A helical protein surface crowded with lysine, arginine and glutamate poses a chemical problem: opposite charges lie side by side, and a partner must make up for the water it displaces from each. Here that surface belongs to serine--tRNA ligase from Spirochaetota, possibly a single domain of it, and the binder is a nanobody.

Target sequence: MTFSEKIKNIVNTGLDTSKDILAKAGEKAQQWGEMGVLKVEIVQLRSQAEKMTARLGAEVYEVLVEKGQKTVSRETPAVREILEKISELEKSVQEKEAQFRKLGGKEEDLNKA

Starting nanobody: QVQLQESGGGLVQPGGSLRLSCAASGFTFNLFGMNWVRQAPGEGREWVSSISSTGKYTYYADSVKGRFTIARDNVKNTLYLLMDSLKSDDTAVYYCARSFHASERDISRFTSWGQGTQVTVSS

This is the structural model for those sequences.
């Protein structure tokens, strides 16, 4: 297994975990209220975007180092596919953040580790 | 756990049409590329078609271009293969498979596989 494949597998595990958390958060609206659900959703969508950025890095490393190609660009097929997905995640995060702010939520409410 | 379940196979006459489905569960479907691969009797597995996680990019083997259409529904977590103008050479078990990106062609790198559905094209 190549180094890039190992990283992609680690990232994949984290993406599955994030999906489980999002599904459970959607079920908690009666218990947590709309603000609590949005907070968890925003944190998890941001985590998915971070992980997809790590997948992008693994693909670039594979192309340039493991396959020895000289260049990579936004038209490299694996790169363009991941960039499209990151763009979708960015839009989803922005939509949830707008809802959160409309309900009085603040960025510092989301920055706790 | 990742589960992929194909359906929609069957017996069809040459020139006919068929729609295959693959129901996905146990993973975040919309973050992965999805693939159709087929295996004719006595043959190795042959990559057929792929679609990117968003659905924006599609790829086809030369043998099926213009006849087959890959599609996905990220709300229903379902992958499709619409097969038109079927020929006897299309007779095979059809598998759906997951990959990190749709441009991957090395099927040994696909991360999960379904059980397959039989498509038989004969008069």
């Amino acid at each position: 297994m190549t180094f890039s494949e190992k990283i992609k597998n680690i990232v994949n595990t984290g993406l599955d975990t994030s999906k489980d958390i999002l599904a459970k958060a959607g079920e908690k609206a009666q218990q947590w209220g709309e603000m609590g659900v949005l907070k968890v959703e925003i944190v998890q969508l941001r985590s998915q975007a971070e992980k997809m950025t790590a997948r992008l890095g693994a693909e670039v490393y594979e192309v340039l180092v493991e396959k020895g190609q000289k260049t990579v660009s936004r038209e490299t097929p694996a790169v363009r596919e991941i960039l499209e997905k990151i763009s979708e995640l960015e839009k989803s995060v922005q939509e949830k953040e707008a809802q959160f702010r409309k309900l009085g939520g603040k960025e510092e409410d989301l920055n706790k580790a | 756990q990742v589960q992929l379940q194909e359906s929609g196979g069957g017996l069809v006459q040459p020139g006919g049409s068929l729609r295959l489905s693959c129901a996905a569960s146990g993973f975040t479907f919309n973050l992965f590329g999805m693939n159709w691969v087929r295996q004719a009797p006595g043959e190795g597995r042959e990559w057929v078609s792929s679609i990117s996680s968003t659905g924006k990019y599609t790829y086809y083997a030369d043998s099926v271009k213009g006849r087959f259409t890959i599609a996905r529904d990220n709300v229903k977590n379902t992958l499709y293969l619409l097969m038109d103008s079927l020929k006897s050479d299309d007779t095979a078990v059809y598998y759906c498979a997951r990959s990190f990106h749709a441009s991957e062609r090395d099927i040994s790198r696909f991360t999960s596989w379904g059980q397959g559905t039989q498509v038989t094209v004969s008069s």

All structures and outcomes here are computed predictions, and none comes from an assay. Each trial makes a swap in the incumbent, the best binder so far, within one of its binding loops (CDR1, CDR2 or CDR3).

Problem 1. Does F27R disrupt the binder's association with the target?

Solution. No, predicted association is promoted, and R27 is carried forward. In CDR1, F27 makes a backbone hydrogen bond to target K19, whereas arginine only grazes target K19, L22, A23, Q44 and Q48. The gain may be indirect: binder T28 shifts from target K19 to L15, and binder R98 gains a hydrogen bond to target N12.

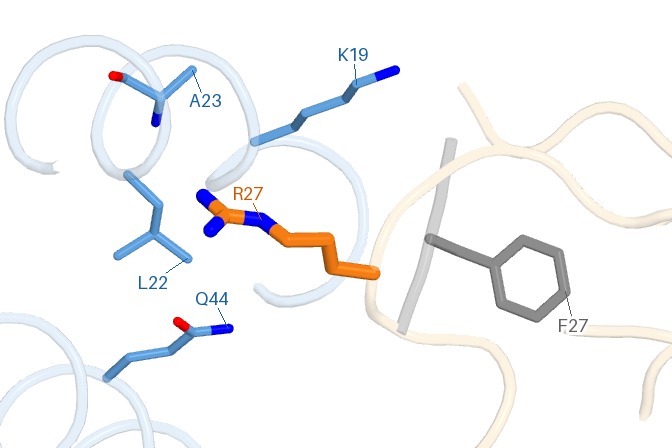
F27R, with the old binder laid onto the new pose, the old side chain gray, the new one orange, and target K19, L22, A23 and Q44 blue. These views use one predicted model apiece and draw its polar contacts as dashes; the description keeps to bonds found in a majority of the models.

Problem 2. Choose one label for K56T: beneficial, detrimental, or neutral.

Solution. Detrimental, by a large predicted margin. K56 in CDR2 lies against target E84 and forms a salt bridge with it. Threonine is short and uncharged, which may explain why the variant cannot be placed reliably.

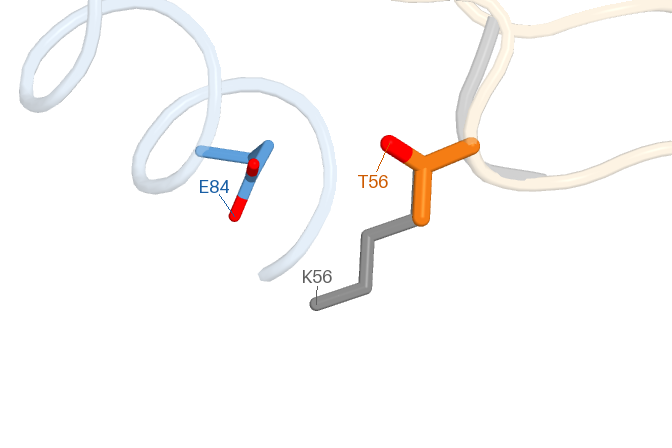
K56T near target E84, overlaid on the earlier pose.

Problem 3. Is T28I harmful or helpful to the complex with the target?

Solution. Very harmful in the prediction, which yields no trustworthy arrangement. T28 in CDR1 rests on target L15. Isoleucine might seem a good partner for leucine, but its added bulk or lack of a hydroxyl apparently outweighs that.

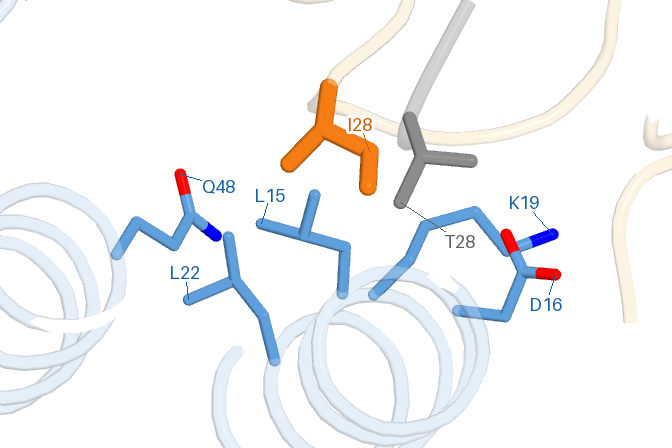
T28I with target L15, D16, K19 and Q48.

Problem 4. Does R27I disrupt association with the target?

Solution. Yes, predicted association is severely disrupted. The light contacts of R27 around target K19 and L22 give way to an uncertain placement. A branched, nonpolar side chain may suit this edge poorly, though such faint contacts hardly explain so large a loss.

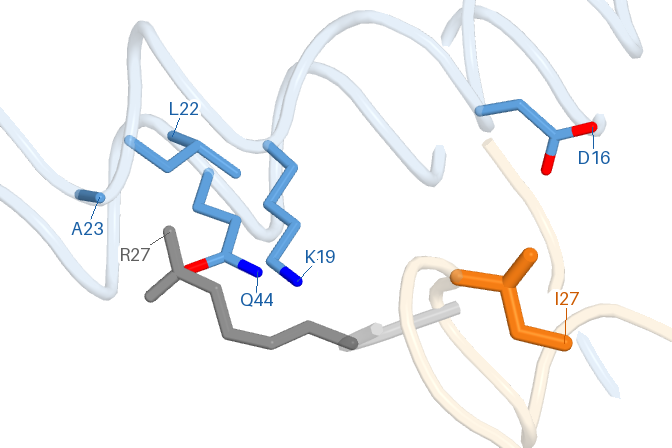
R27I near target K19, L22 and Q44, overlaid on the earlier pose.

Problem 5. Choose one label for S103K: beneficial, detrimental, or neutral.

Solution. Strongly detrimental as modelled, with no dependable complex. S103 in CDR3 makes a backbone hydrogen bond to target E81. Lysine offers a complementary charge, but may be too long where the loop approaches so closely.

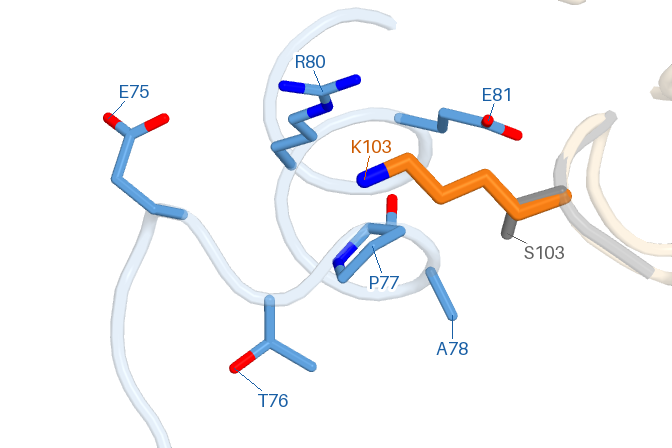
S103K near target P77, A78, R80 and E81, overlaid on the earlier pose.

Problem 6. Is A102V harmful or helpful to the complex?

Solution. Harmful, with a large computed loss. A102 in CDR3 also bonds to target E81 through its backbone. The variant's position is unresolved, but branched valine plausibly crowds that bond.

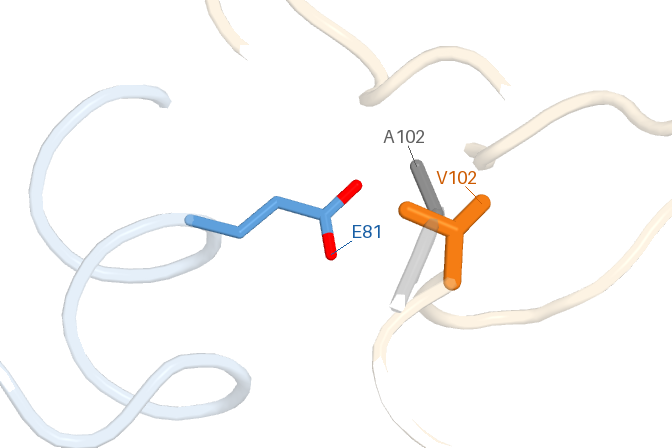
A102V beside target E81.

Problem 7. Does R27M disrupt association with the target?

Solution. Yes, modelled association is badly disrupted, and no clear docking emerges. Methionine is flexible like the arginine that skims target K19 and Q44, but lacks its charged tip. Charge cannot be the whole explanation, since the starting design docks with nonpolar F27.

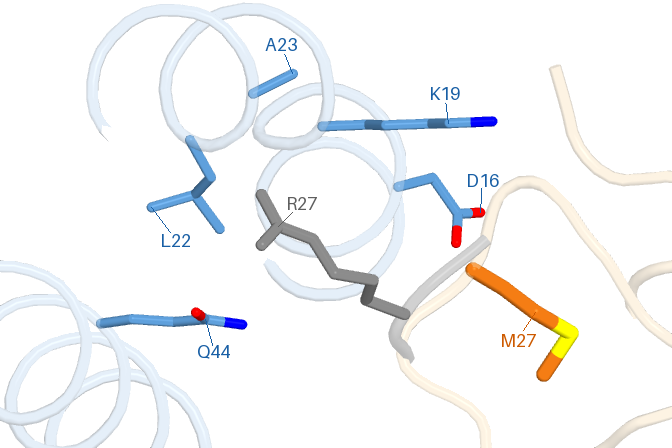
R27M near target K19, L22 and Q44, overlaid on the earlier pose.

Problem 8. Choose one label for T54L: beneficial, detrimental, or neutral.

Solution. Detrimental, and heavily so in the prediction. T54 in CDR2 nestles against target E84 and K85. Leucine leaves the binding geometry in doubt, perhaps because it is too large and greasy for that charged stretch of helix.

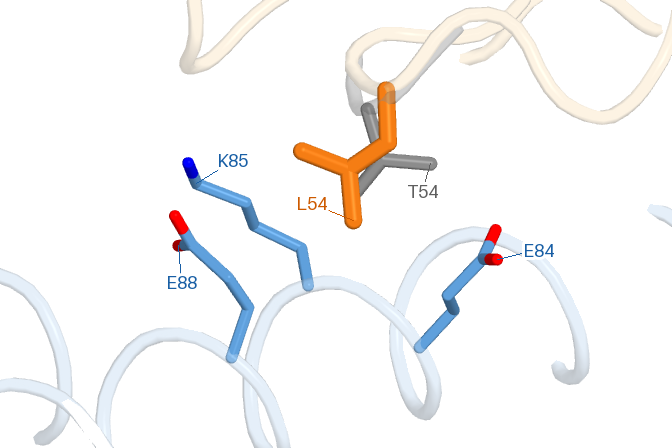
T54L with target E84, K85 and E88.

Problem 9. Is K56R harmful or helpful to the complex?

Solution. Very harmful, as computed. Arginine keeps the charge that K56 pairs with target E84, yet gives no convincing complex. Since threonine also fares badly, the position seems to need lysine's shape as well as its charge.

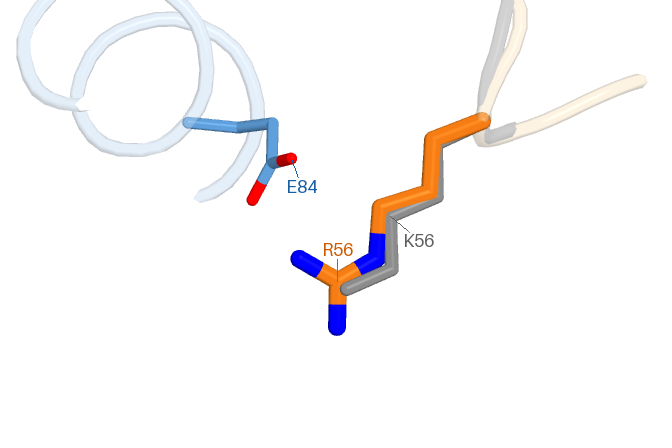
K56R near target E84, overlaid on the earlier pose.

Problem 10. Does N30Y disrupt association with the target?

Solution. Yes, predicted association is greatly disrupted. N30 in CDR1 makes a backbone hydrogen bond to target K85. Tyrosine could in principle keep it, but the variant has no reliable fit, possibly because the large ring displaces the loop.

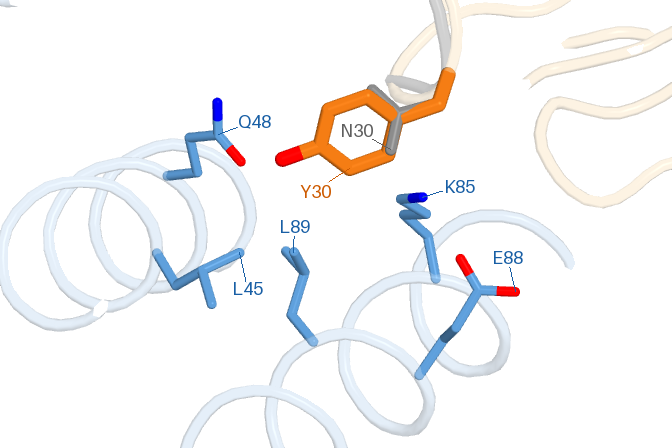
N30Y with target Q48, K85, E88 and L89.

Problem 11. Choose one label for Y59R: beneficial, detrimental, or neutral.

Solution. Sharply detrimental in the model. Y59 in CDR2 hydrogen-bonds to both R80 and E81 of the target. With arginine the placement is uncertain; a cation may be repelled by target R80 where a neutral hydroxyl can serve both neighbours.

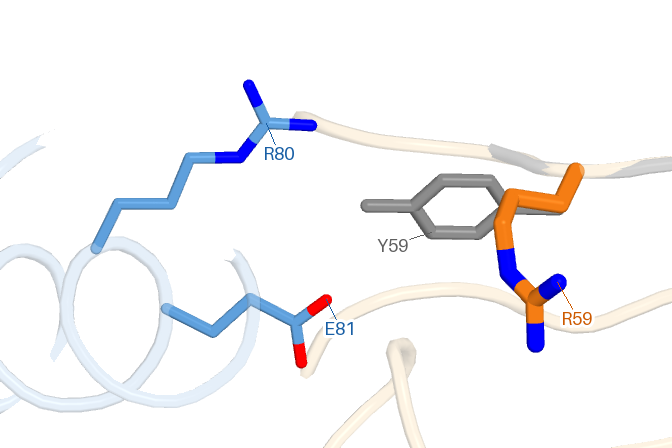
Y59R near target R80 and E81, overlaid on the earlier pose.

Problem 12. Is T28D harmful or helpful to the complex?

Solution. Helpful in the prediction, so D28 joins R27 in the incumbent. Where threonine leans on target L15, aspartate forms a salt bridge with target K51 and a hydrogen bond to target Q48. Binder N30 also bonds to that glutamine, and binder L31 moves from target L15 to K51. These gains seem to outweigh the contacts that binder R98 and F100 lose with target N12.

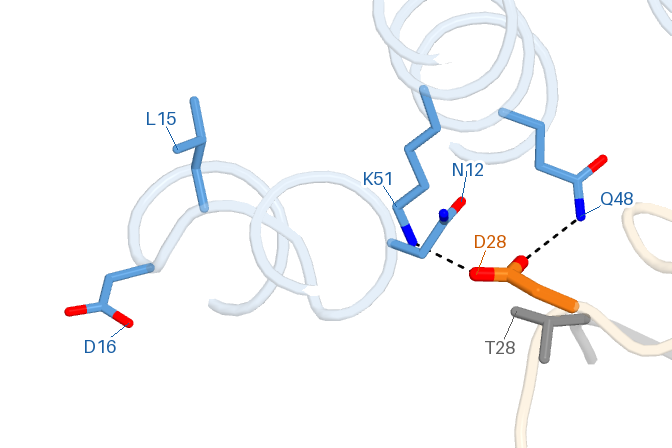
T28D with target N12, L15, Q48 and K51.

Problem 13. Does F32D disrupt association with the target?

Solution. No, predicted association is promoted, and D32 is kept. This CDR1 position trades aromatic packing against target N12 for a salt bridge with target R55. The new pair probably more than offsets binder E104 coming close to the like charge of target E62.

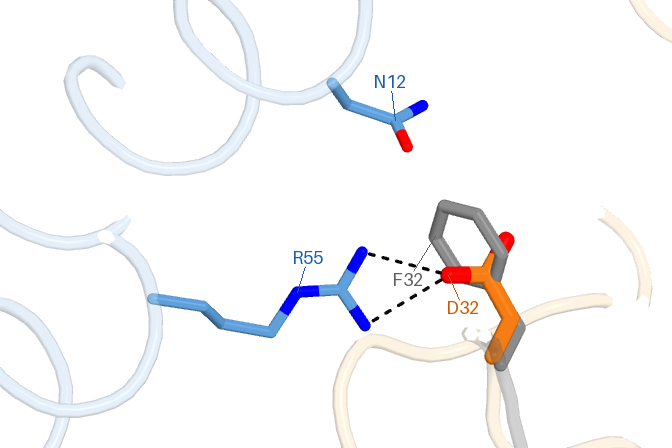
F32D with target N12 and R55.

Problem 14. Choose one label for F100L: beneficial, detrimental, or neutral.

Solution. Neutral as computed, so F100 stays. In the incumbent, this CDR3 ring lies against target K8, N9, N12 and R55. Leucine keeps only the packing and backbone hydrogen bond with target R55, suggesting that these matter most. Binder R109 also loses its salt bridge to target E5, perhaps balanced by binder E104 parting from target E62.

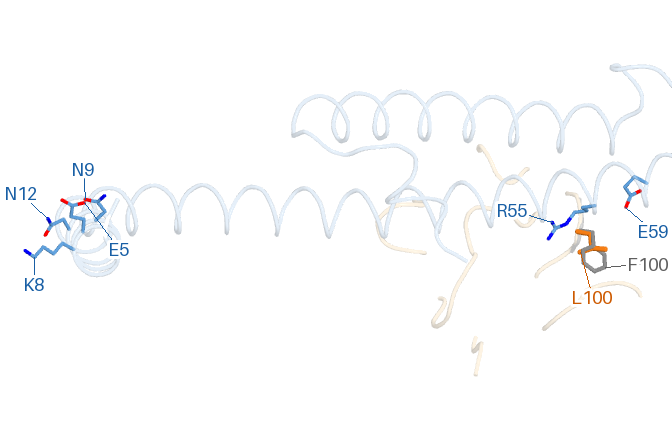
F100L with target K8, N9, N12 and R55.

Problem 15. Is A102S harmful or helpful to the complex?

Solution. Neither; the prediction is roughly neutral, and A102 stays. Serine keeps the backbone bond to target E81 and adds one from its hydroxyl. Binder H101 gains contact with that glutamate, but binder Y59 and S103 lose their bonds to it, so the exchange appears to be even.

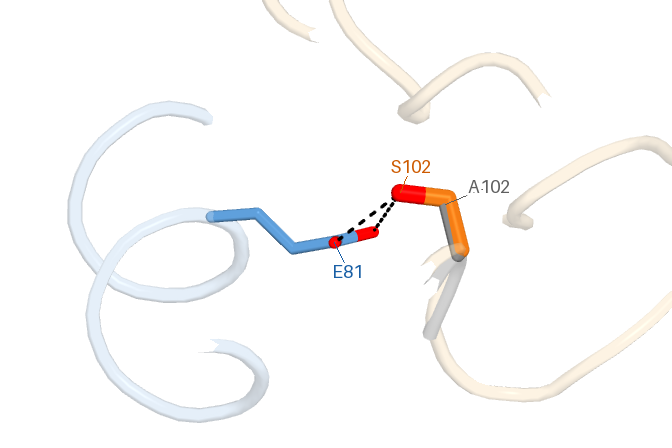
A102S beside target E81.

Problem 16. Does N30H disrupt association with the target?

Solution. No, modelled association is essentially unaffected, and N30 stays. Histidine preserves the bonds to target Q48 and K85 and adds another to the latter, while binder R27 gains a backbone bond to target Q48. The additions bring no clear benefit. Histidine may fit more easily than tyrosine, although the two are tried on different incumbents.

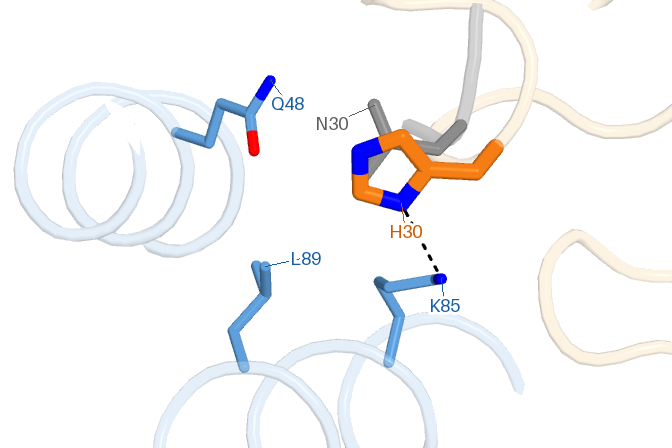
N30H with target Q48, K85 and L89.

Problem 17. Choose one label for H101K: beneficial, detrimental, or neutral.

Solution. Neutral in the prediction, leaving the incumbent unchanged. H101 in CDR3 rests on target A78. Lysine retains that contact and forms salt bridges with target E59 and E62, and binder S103 adds a hydrogen bond to target E81. However, the lysine also nears target K8 and K67, whose repulsion may cancel the gain.

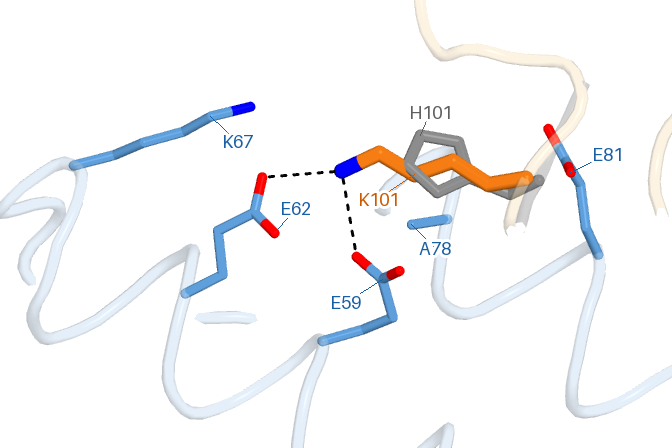
H101K with target E59, E62, K67 and A78.

The best design overall is F27R+T28D+F32D, which ranks far above the start and has a confidently predicted interface.

Final nanobody: QVQLQESGGGLVQPGGSLRLSCAASGRDFNLDGMNWVRQAPGEGREWVSSISSTGKYTYYADSVKGRFTIARDNVKNTLYLLMDSLKSDDTAVYYCARSFHASERDISRFTSWGQGTQVTVSS

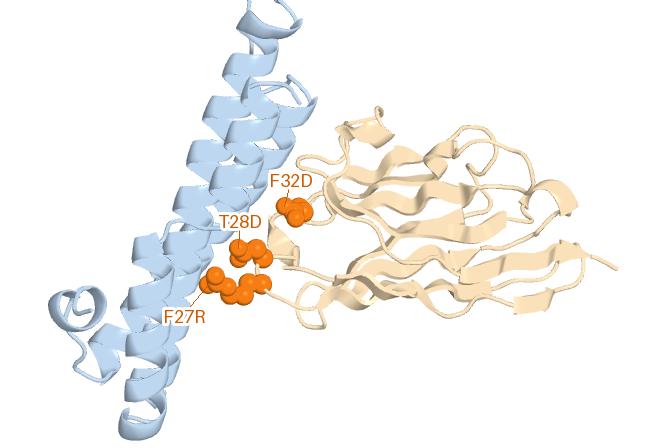
The whole final complex, with the target pale blue, the binder pale orange, and side chains that differ from the start as orange spheres.

For this target, the predictions favor short acidic side chains at binder positions 28 and 32, facing target K51 and R55. Between them, binder L31 supplies nonpolar packing, and position 30 accepts asparagine or histidine. Arginine is preferred at 27, despite making little direct contact.

In CDR2, they favor compact T54, K56 paired with target E84, and Y59 bridging target R80 and E81. In CDR3, they favor small residues at 102 and 103, where the backbone meets target E81, while 100 tolerates leucine and 101 lysine.

The swaps to avoid, all tried before the acidic pair is in place, are isoleucine or methionine at 27, isoleucine at 28, tyrosine at 30, bulkier residues at 54, 102 or 103, and replacements for K56 or Y59, even one that preserves the charge.